# Designing a minibinder against a Bacteroidales SMI1/KNR4 family protein

The target is an SMI1/KNR4 family protein from Bacteroidales.

Target sequence: MEQSIPNLFEIVYSNVGGTKYNVEEQKYMDFIPGFLLIHIDEWISHYRKLAQITNNIYFPILCNYSSDYIAMNGLTGEICEIFHDEESIGVLFKDSNHFFKTLVANYKNNVYFLDDDGYLDYDEDKEYEVASQLNPDVAYWKI

Starting minibinder sequence: MENIIIFLKREIENIKAFNDPDDKDLIILLEKTLAFWEEMDKKSDELSYEEIKEKYADFLRRDDIKDLMKANPLESAFIMSVVIVQFYLAFQ

The predicted pose of the binder on its target:
């Protein structure tokens, strides 16, 4: 990956009101329970790791410290969970729009909340209810 | 360039099918981005990688593009990041 790719990423981040003021705090704060938003400075590295793990093209969105990912399948556009120690790849959302709509809905419906220690936690029953309503054709959310 | 165009067309179709009026500006953003890359595809024999990069940087710096991206900042940032990676892969 050349210098030119990082330059274009900088413009994109600036356009969305880029949060460059505290990279270290961002790395340690969950974006959703159990997963961190992948920082722009690390995106290429995670992209390469996913290619090695899966032998396919995936576009990373979230990760955890165990090298598990939430990522887009580059061929299908499906949003998948990829666990470092599992052979199968689970489909969570049909496309990125369903993913981001569900994410916003989870926050609006208090599926995510801060626990007594100040950590981001979630209500699993509400998560399935919200996600199944928005993603009725995705088996993962069906009980 | 073809992978970028395929990706953008698929994303636009998916967003339209979801049919949320809050996605109006996202659809406009992606249609303008698609039009940019379709023009670059037509001119691909005439332009170097660095020339296309500078044209795309200029596109991304437009005030209308900035405003459209801010309407849906997380999804816009992700989709536009995928476009950048696919641009790099097209010139490997």

All structures and binding effects described here are calculated, not measured.

## Design 1: F18W

F18W comes out behind the starting design in the prediction. On the binder's first helix, F18 rests against target N97, H98 and K101. Tryptophan keeps H98 and K101 and reaches L134 but loses N97, while binder N14 gains a hydrogen bond to target D95. The smaller ring may fit this surface better, and the starting design remains the parent.

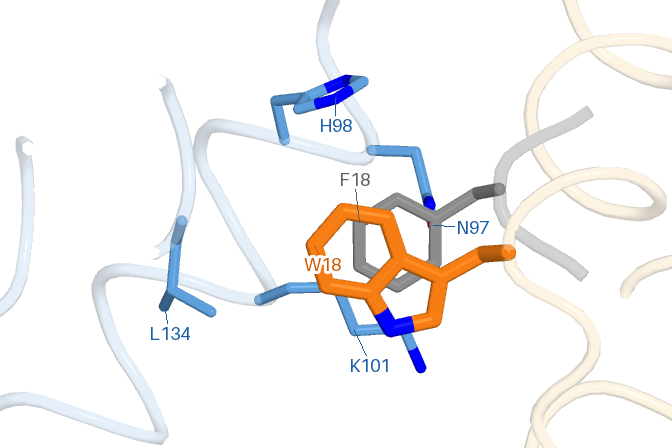
F18W beside target N97, H98, K101 and L134, with the old side chain in gray, the new one in orange and target residues in blue. Each close-up shows one of several predicted models, with close polar atoms joined by dashes; the text follows the consensus of the predictions, so the two can differ.

## Design 2: E75T

E75T leaves predicted affinity essentially unchanged. E75, in binder helix 5, hydrogen bonds to target N97, including its backbone, and lies against F100. The shorter threonine retains only F100. The bonds to N97 thus seem to offer little net benefit, perhaps because water can satisfy the same groups. The mutation is not kept.

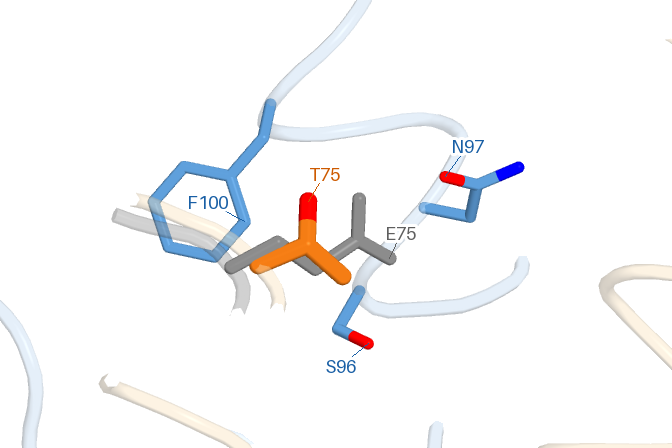
E75T with target S96, N97 and F100.

## Design 3: S81D

S81D is favored by the calculation. Serine at this helix 5 position touches target F9. Aspartate preserves that contact and adds a hydrogen bond to target Y13. A carboxylate is a good acceptor for a tyrosine hydroxyl, so the new bond plausibly accounts for the gain. This design becomes the parent.

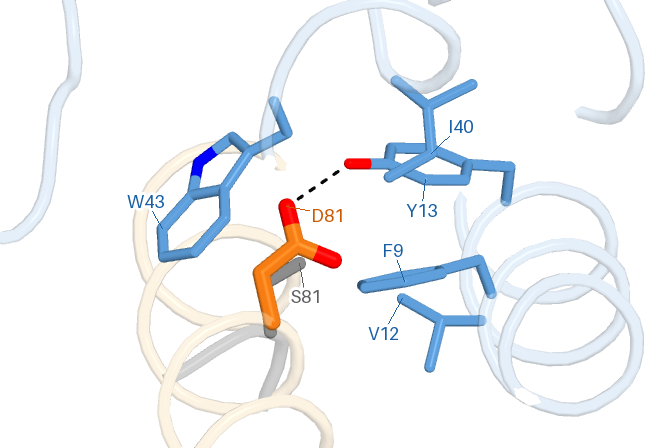
S81D among target F9, V12, Y13, I40 and W43.

## Design 4: D23W

With D23W, predicted affinity is much lower. From a binder loop, D23 forms a hydrogen bond to target N97 and a salt bridge to target K101. Tryptophan lies against both but makes neither bond, and binder E75 also loses a hydrogen bond to N97. Bulk appears to be a poor substitute for negative charge beside this lysine, and D23 stays.

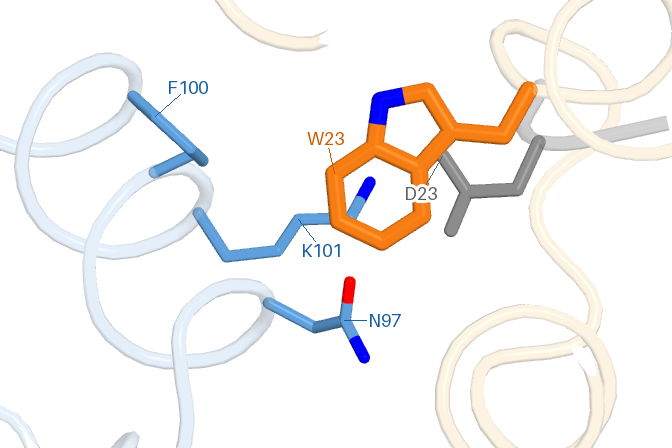
D23W with target N97, F100 and K101.

## Design 5: E75Q

The calculation rates E75Q about level with the parent. Glutamine still hydrogen bonds to target N97 and touches F100, though the bond to the N97 backbone disappears. Together with E75T, this suggests that binder position 75 does not need a negative charge. The parent is unchanged.

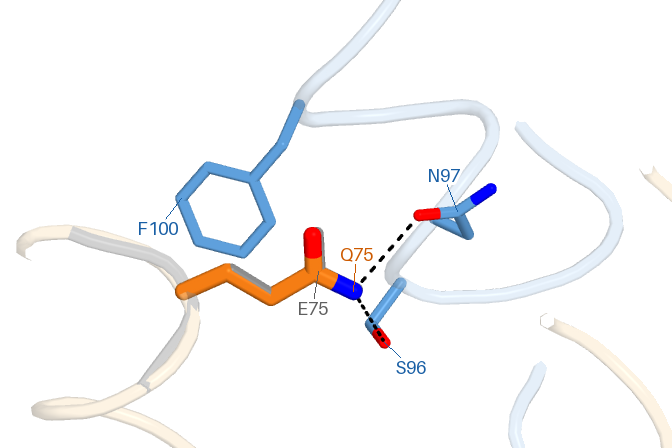
E75Q beside target S96, N97 and F100.

## Design 6: K53E/L60M

K53E/L60M has a neutral predicted effect. Both positions lie in binder helix 3. Like the lysine, E53 hydrogen bonds to target S4 and touches L8, but it loses the bond to the S4 backbone. M60 keeps the leucine's contact with target I11 and its backbone hydrogen bond to N15, and extends to L8 and V12. The changes may offset one another or may each matter little. Neither is carried forward.

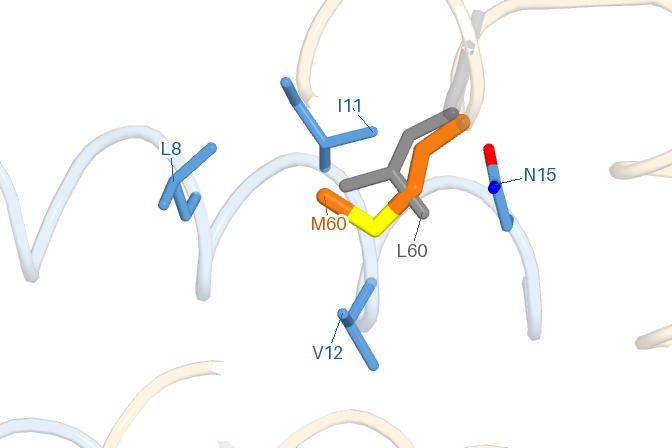
L60M with target L8, I11, V12 and N15.

## Design 7: Y49F

Y49F comes out neither ahead nor behind in the prediction. In this parent, Y49 of binder helix 3 only grazes target I5, and phenylalanine makes no lasting contact. The tyrosine hydroxyl appears dispensable at this edge of the interface, but removing it offers no advantage, so Y49 stays.

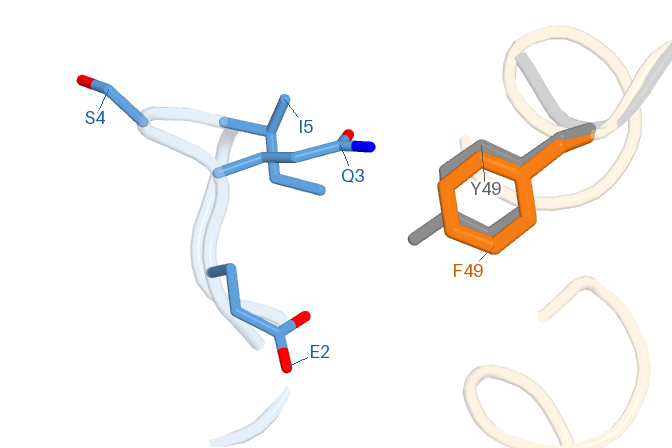
Y49F near target E2, Q3, S4 and I5.

## Design 8: L74P/A77L

L74P/A77L is expected to bind about as well as the parent. Near the start of binder helix 5, L74 touches target Y21, F31 and F100, whereas proline reaches only F100. One turn along, leucine keeps the contact of A77 with target V16 and adds Y13. Hydrophobic contact gained at one position may compensate for that lost at the other. The pair is set aside.

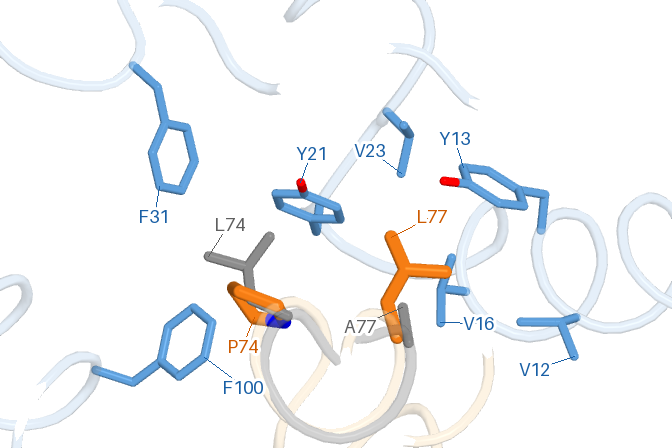
L74P/A77L with target V12, Y13, V16, Y21, V23, F31 and F100.

## Design 9: I84E

I84E comes out ahead in the prediction. I84, in binder helix 5, sits against target I5, L8 and F9, but glutamate has no persistent target contact, and the binder shifts its pose. Binder K53 and Y56 leave target L8, and binder F7 moves from target M72 to F59. Binder D81 now meets target I40, and binder L89 meets target I44.

Giving up hydrophobic contact is usually costly, so the benefit probably comes from the new arrangement as a whole. The parent now carries S81D/I84E.

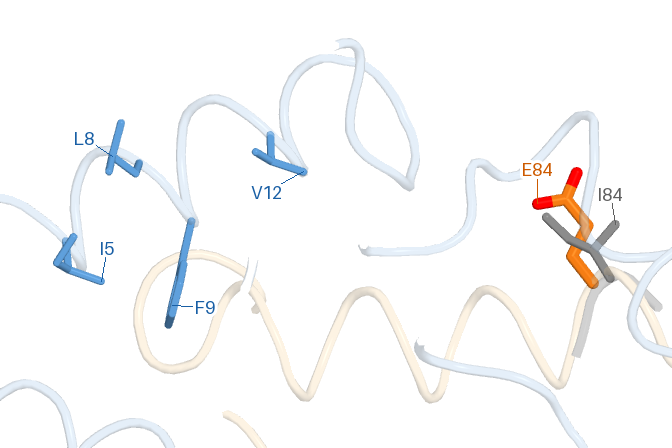
I84E with target I5, L8, F9 and V12.

## Design 10: D20T

D20T is strongly disfavored by the calculation. The binder's loop residue D20 lies against target K101 and forms a salt bridge with it. Neutral threonine loses the bridge and only brushes the lysine. With no other contact changes to account for the drop, the charge pair is the likely cause, as with D23W. D20 is retained.

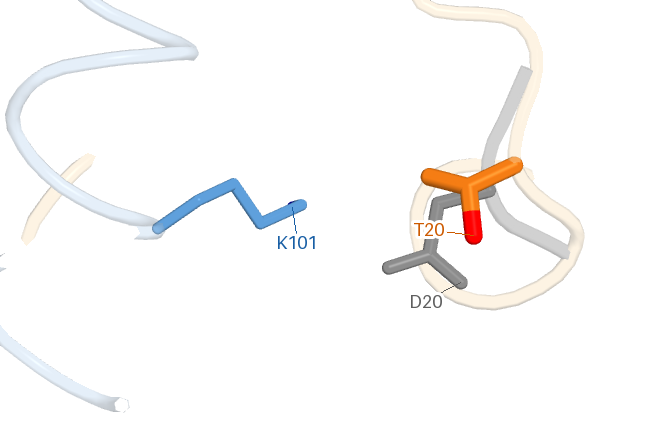
D20T beside target K101.

## Design 11: I15L/A77L

I15L/A77L is expected to be a weaker binder than the parent. In binder helix 1, either side chain at position 15 touches target N97, while in this pose neither residue at 77 holds a target contact. However, binder F18 loses contact with N97, and binder E75 loses a hydrogen bond to it. The differently branched leucine at 15 may disturb this cluster, but the two mutations cannot be separated here. Both are dropped.

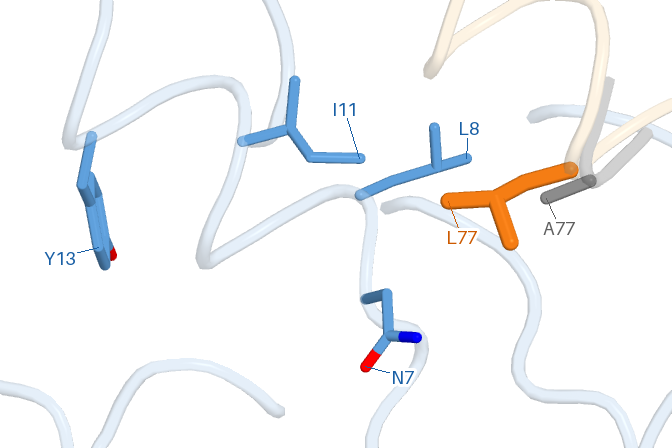
A77L with target N7, L8, I11 and Y13.

## Design 12: Y88W

The predicted effect of Y88W is negative. Late in binder helix 5, tyrosine and tryptophan both rest on target I44. With tryptophan, binder L89 loses its own contact with I44, although binder Q86 gains one with target F59. The larger ring may crowd its neighbor without adding useful contact. The parent keeps Y88.

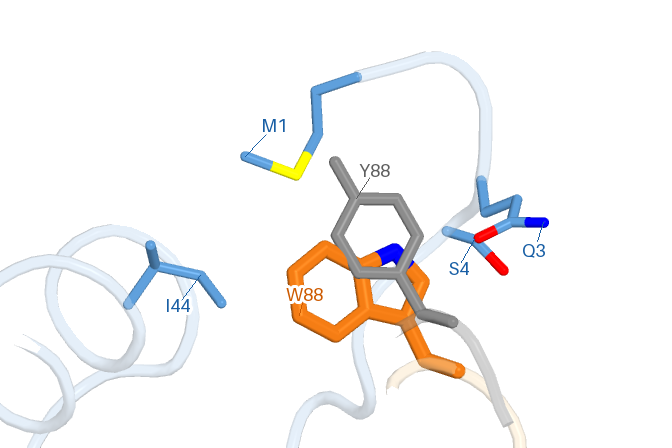
Y88W with target M1, Q3, S4 and I44.

## Design 13: Q86F

Q86F falls far behind the parent in the prediction. Q86, in binder helix 5, makes only glancing contact with target F59. Phenylalanine engages that ring more fully, but binder F7 leaves F59 for target M72. Competition between the binder's rings is possible, though the contacts do not explain so large a loss. The mutation is discarded.

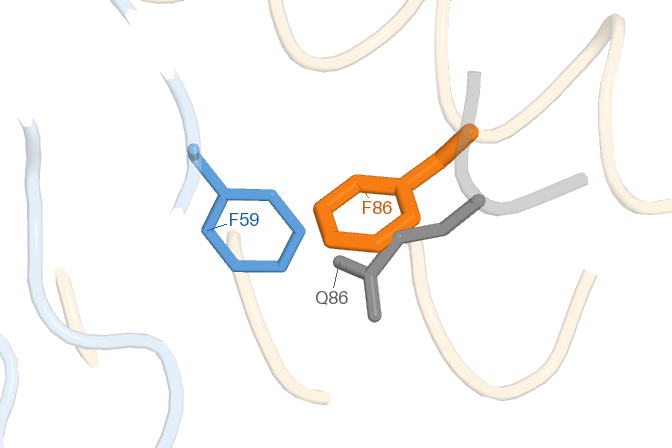
Q86F beside target F59.

## Design 14: R10V/E11T

Predicted affinity is far lower for R10V/E11T, and the complex cannot be modelled with confidence. In the parent's first helix, R10 hydrogen bonds to the backbone of target G74 and L75 and touches T76, while E11 hydrogen bonds to target S96. Valine and threonine are probably too short to replace these links, and both are β-branched, which tends to destabilize helices. The loss cannot be assigned to either alone, and the parent stands.

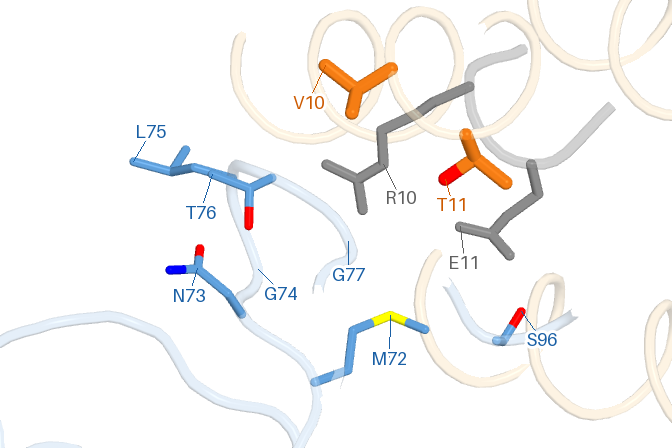
R10V/E11T with the target segment from M72 to G77, and S96.

## Design 15: F78Y

F78Y makes no appreciable difference to predicted affinity. From binder helix 5, F78 nestles among target I61, M72, S96 and F100. Tyrosine keeps I61 and F100 and hydrogen bonds to the backbone of target F59, but loses M72 and S96. The new bond may just repay the lost contact and the cost of taking a hydroxyl out of water. F78 remains.

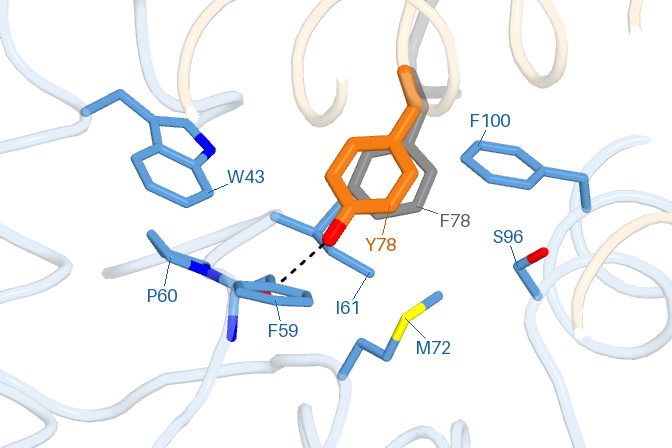
F78Y among target W43, F59, P60, I61, M72, S96 and F100.

## Design 16: L74W/A77K

L74W/A77K is expected to be a stronger binder than the parent. Binder L74 touches target F31 and F100. Tryptophan keeps both, adds V12, Y13, L103, V104 and Y107, and hydrogen bonds to the backbone of V12 and Y13. Binder K77 reaches target V16, which alanine does not in this parent. Nearby, binder A71 gains a backbone hydrogen bond to target Y13, and binder P73 settles against the same residue.

An indole suits this hydrophobic pocket because it combines a broad nonpolar face with a hydrogen bond donor. W74 is the likelier source of the gain, although K77 may contribute. Both join S81D/I84E in the new parent.

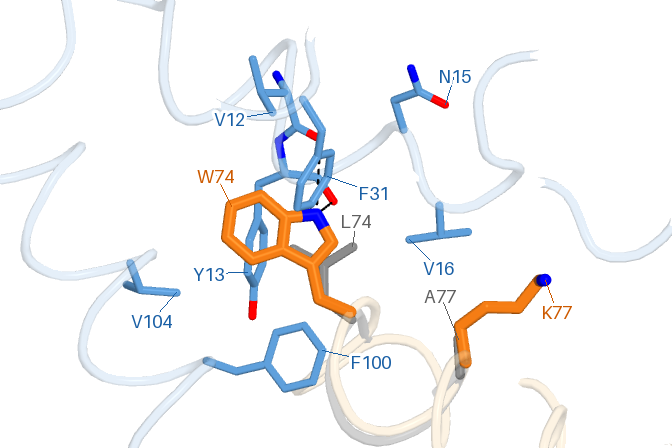
L74W/A77K with target V12, Y13, N15, V16, F31, F100 and V104.

## Design 17: Q92P

The calculation is indifferent to Q92P. Neither glutamine nor proline at the binder's C-terminus stays in contact with the target, which probably explains the tolerance. Elsewhere, binder W74 trades its hydrogen bond to the backbone of target Y13 for contact with V16. The mutation is not adopted.

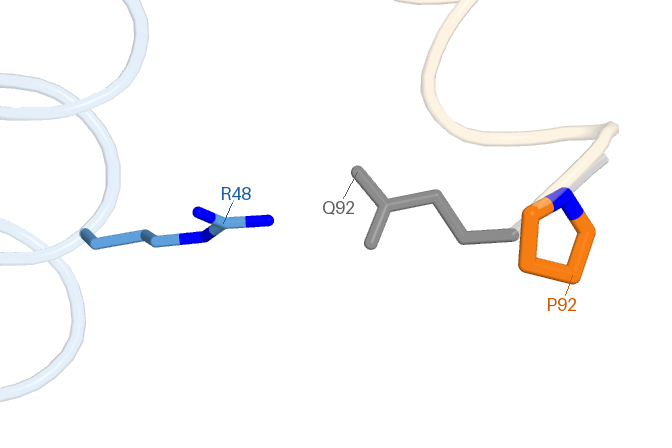
Q92P near target R48.

## Design 18: Y88V

Y88V ties with the parent in the prediction. Valine makes only faint contact with target I44, where the binder's tyrosine rests. Read alongside Y88W, this suggests that the ring contributes little, and that the position tolerates a smaller side chain better than a larger one. Y88 is left in place.

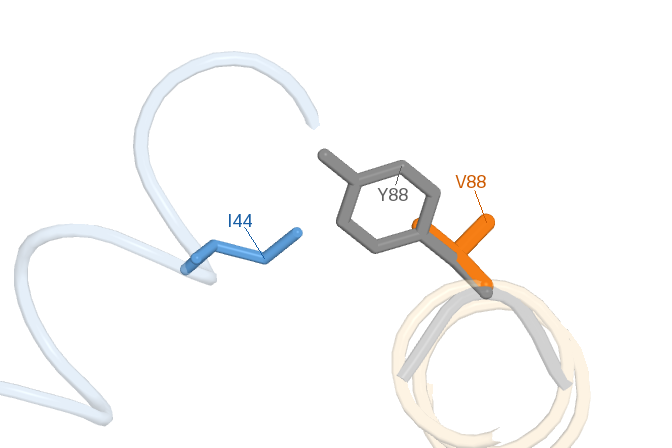
Y88V beside target I44.

## Design 19: W74S/E75Q

W74S/E75Q is disfavored by the calculation. Of the target pocket that binder W74 fills, serine touches only F100. The hydrogen bonds to the backbone of target V12 and Y13 vanish, as does the one from binder A71 to Y13. Binder Q75 still bonds to target S96 and N97, though not to the N97 backbone. Since E75Q alone is neutral in an earlier parent, emptying the pocket is the more probable cause. Neither mutation is kept.

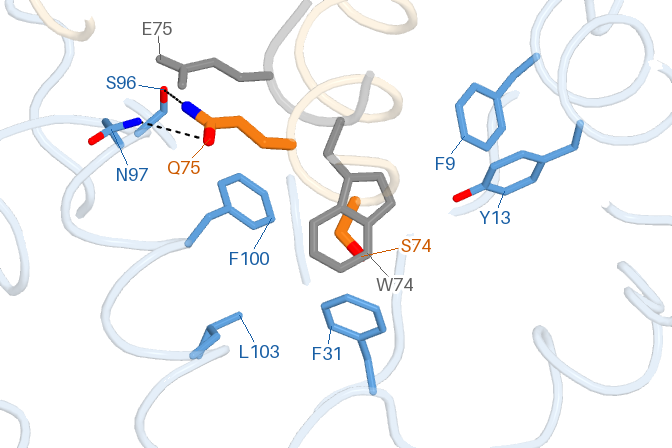
W74S/E75Q with target F9, Y13, F31, S96, N97, F100 and L103.

## The final design

The best design overall is design 16, which carries L74W/A77K/S81D/I84E. It comes out far ahead of the starting design in the prediction, and its interface is modelled with confidence.

Final sequence: MENIIIFLKREIENIKAFNDPDDKDLIILLEKTLAFWEEMDKKSDELSYEEIKEKYADFLRRDDIKDLMKANPWESKFIMDVVEVQFYLAFQ

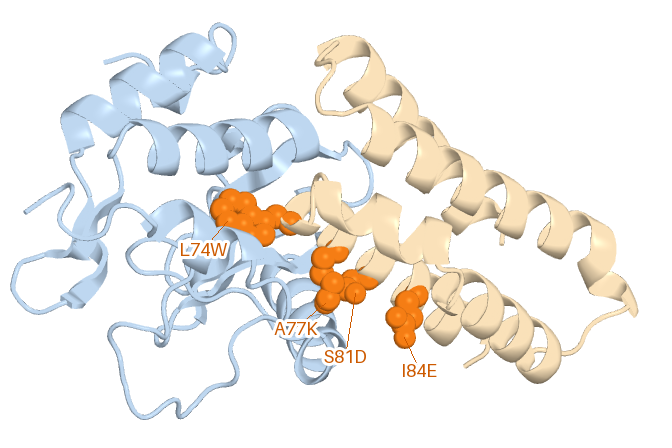
The final complex, with the target in pale blue, the binder in pale orange and side chains that differ from the start as orange spheres.

## What this target wants from a binder

The predictions favor filling the target's hydrophobic sites from helix 5. Tryptophan at binder position 74, introduced together with K77, suits the pocket lined by target V12, Y13, F31, F100, L103, V104 and Y107. At binder position 78, either phenylalanine or tyrosine serves against target I61 and F100.

They also favor keeping the polar anchors. Binder D20 and D23 supply negative charge to target K101, and the long side chains of binder R10 and E11 reach the backbone of target G74 and L75 and the nearby S96. Acidic residues are preferred to the original ones at binder positions 81 and 84. Their benefit may depend on the pose: in the final model, D81 touches target I40 and no longer bonds to Y13, and E84 has no steady target contact.

Binder positions 49, 75 and 92 tolerate the substitutions tried, and 88 accepts a smaller residue. The calculations argue against removing either charge beside target K101, shortening binder R10 and E11 together, or placing larger aromatic side chains at binder positions 18, 86 and 88.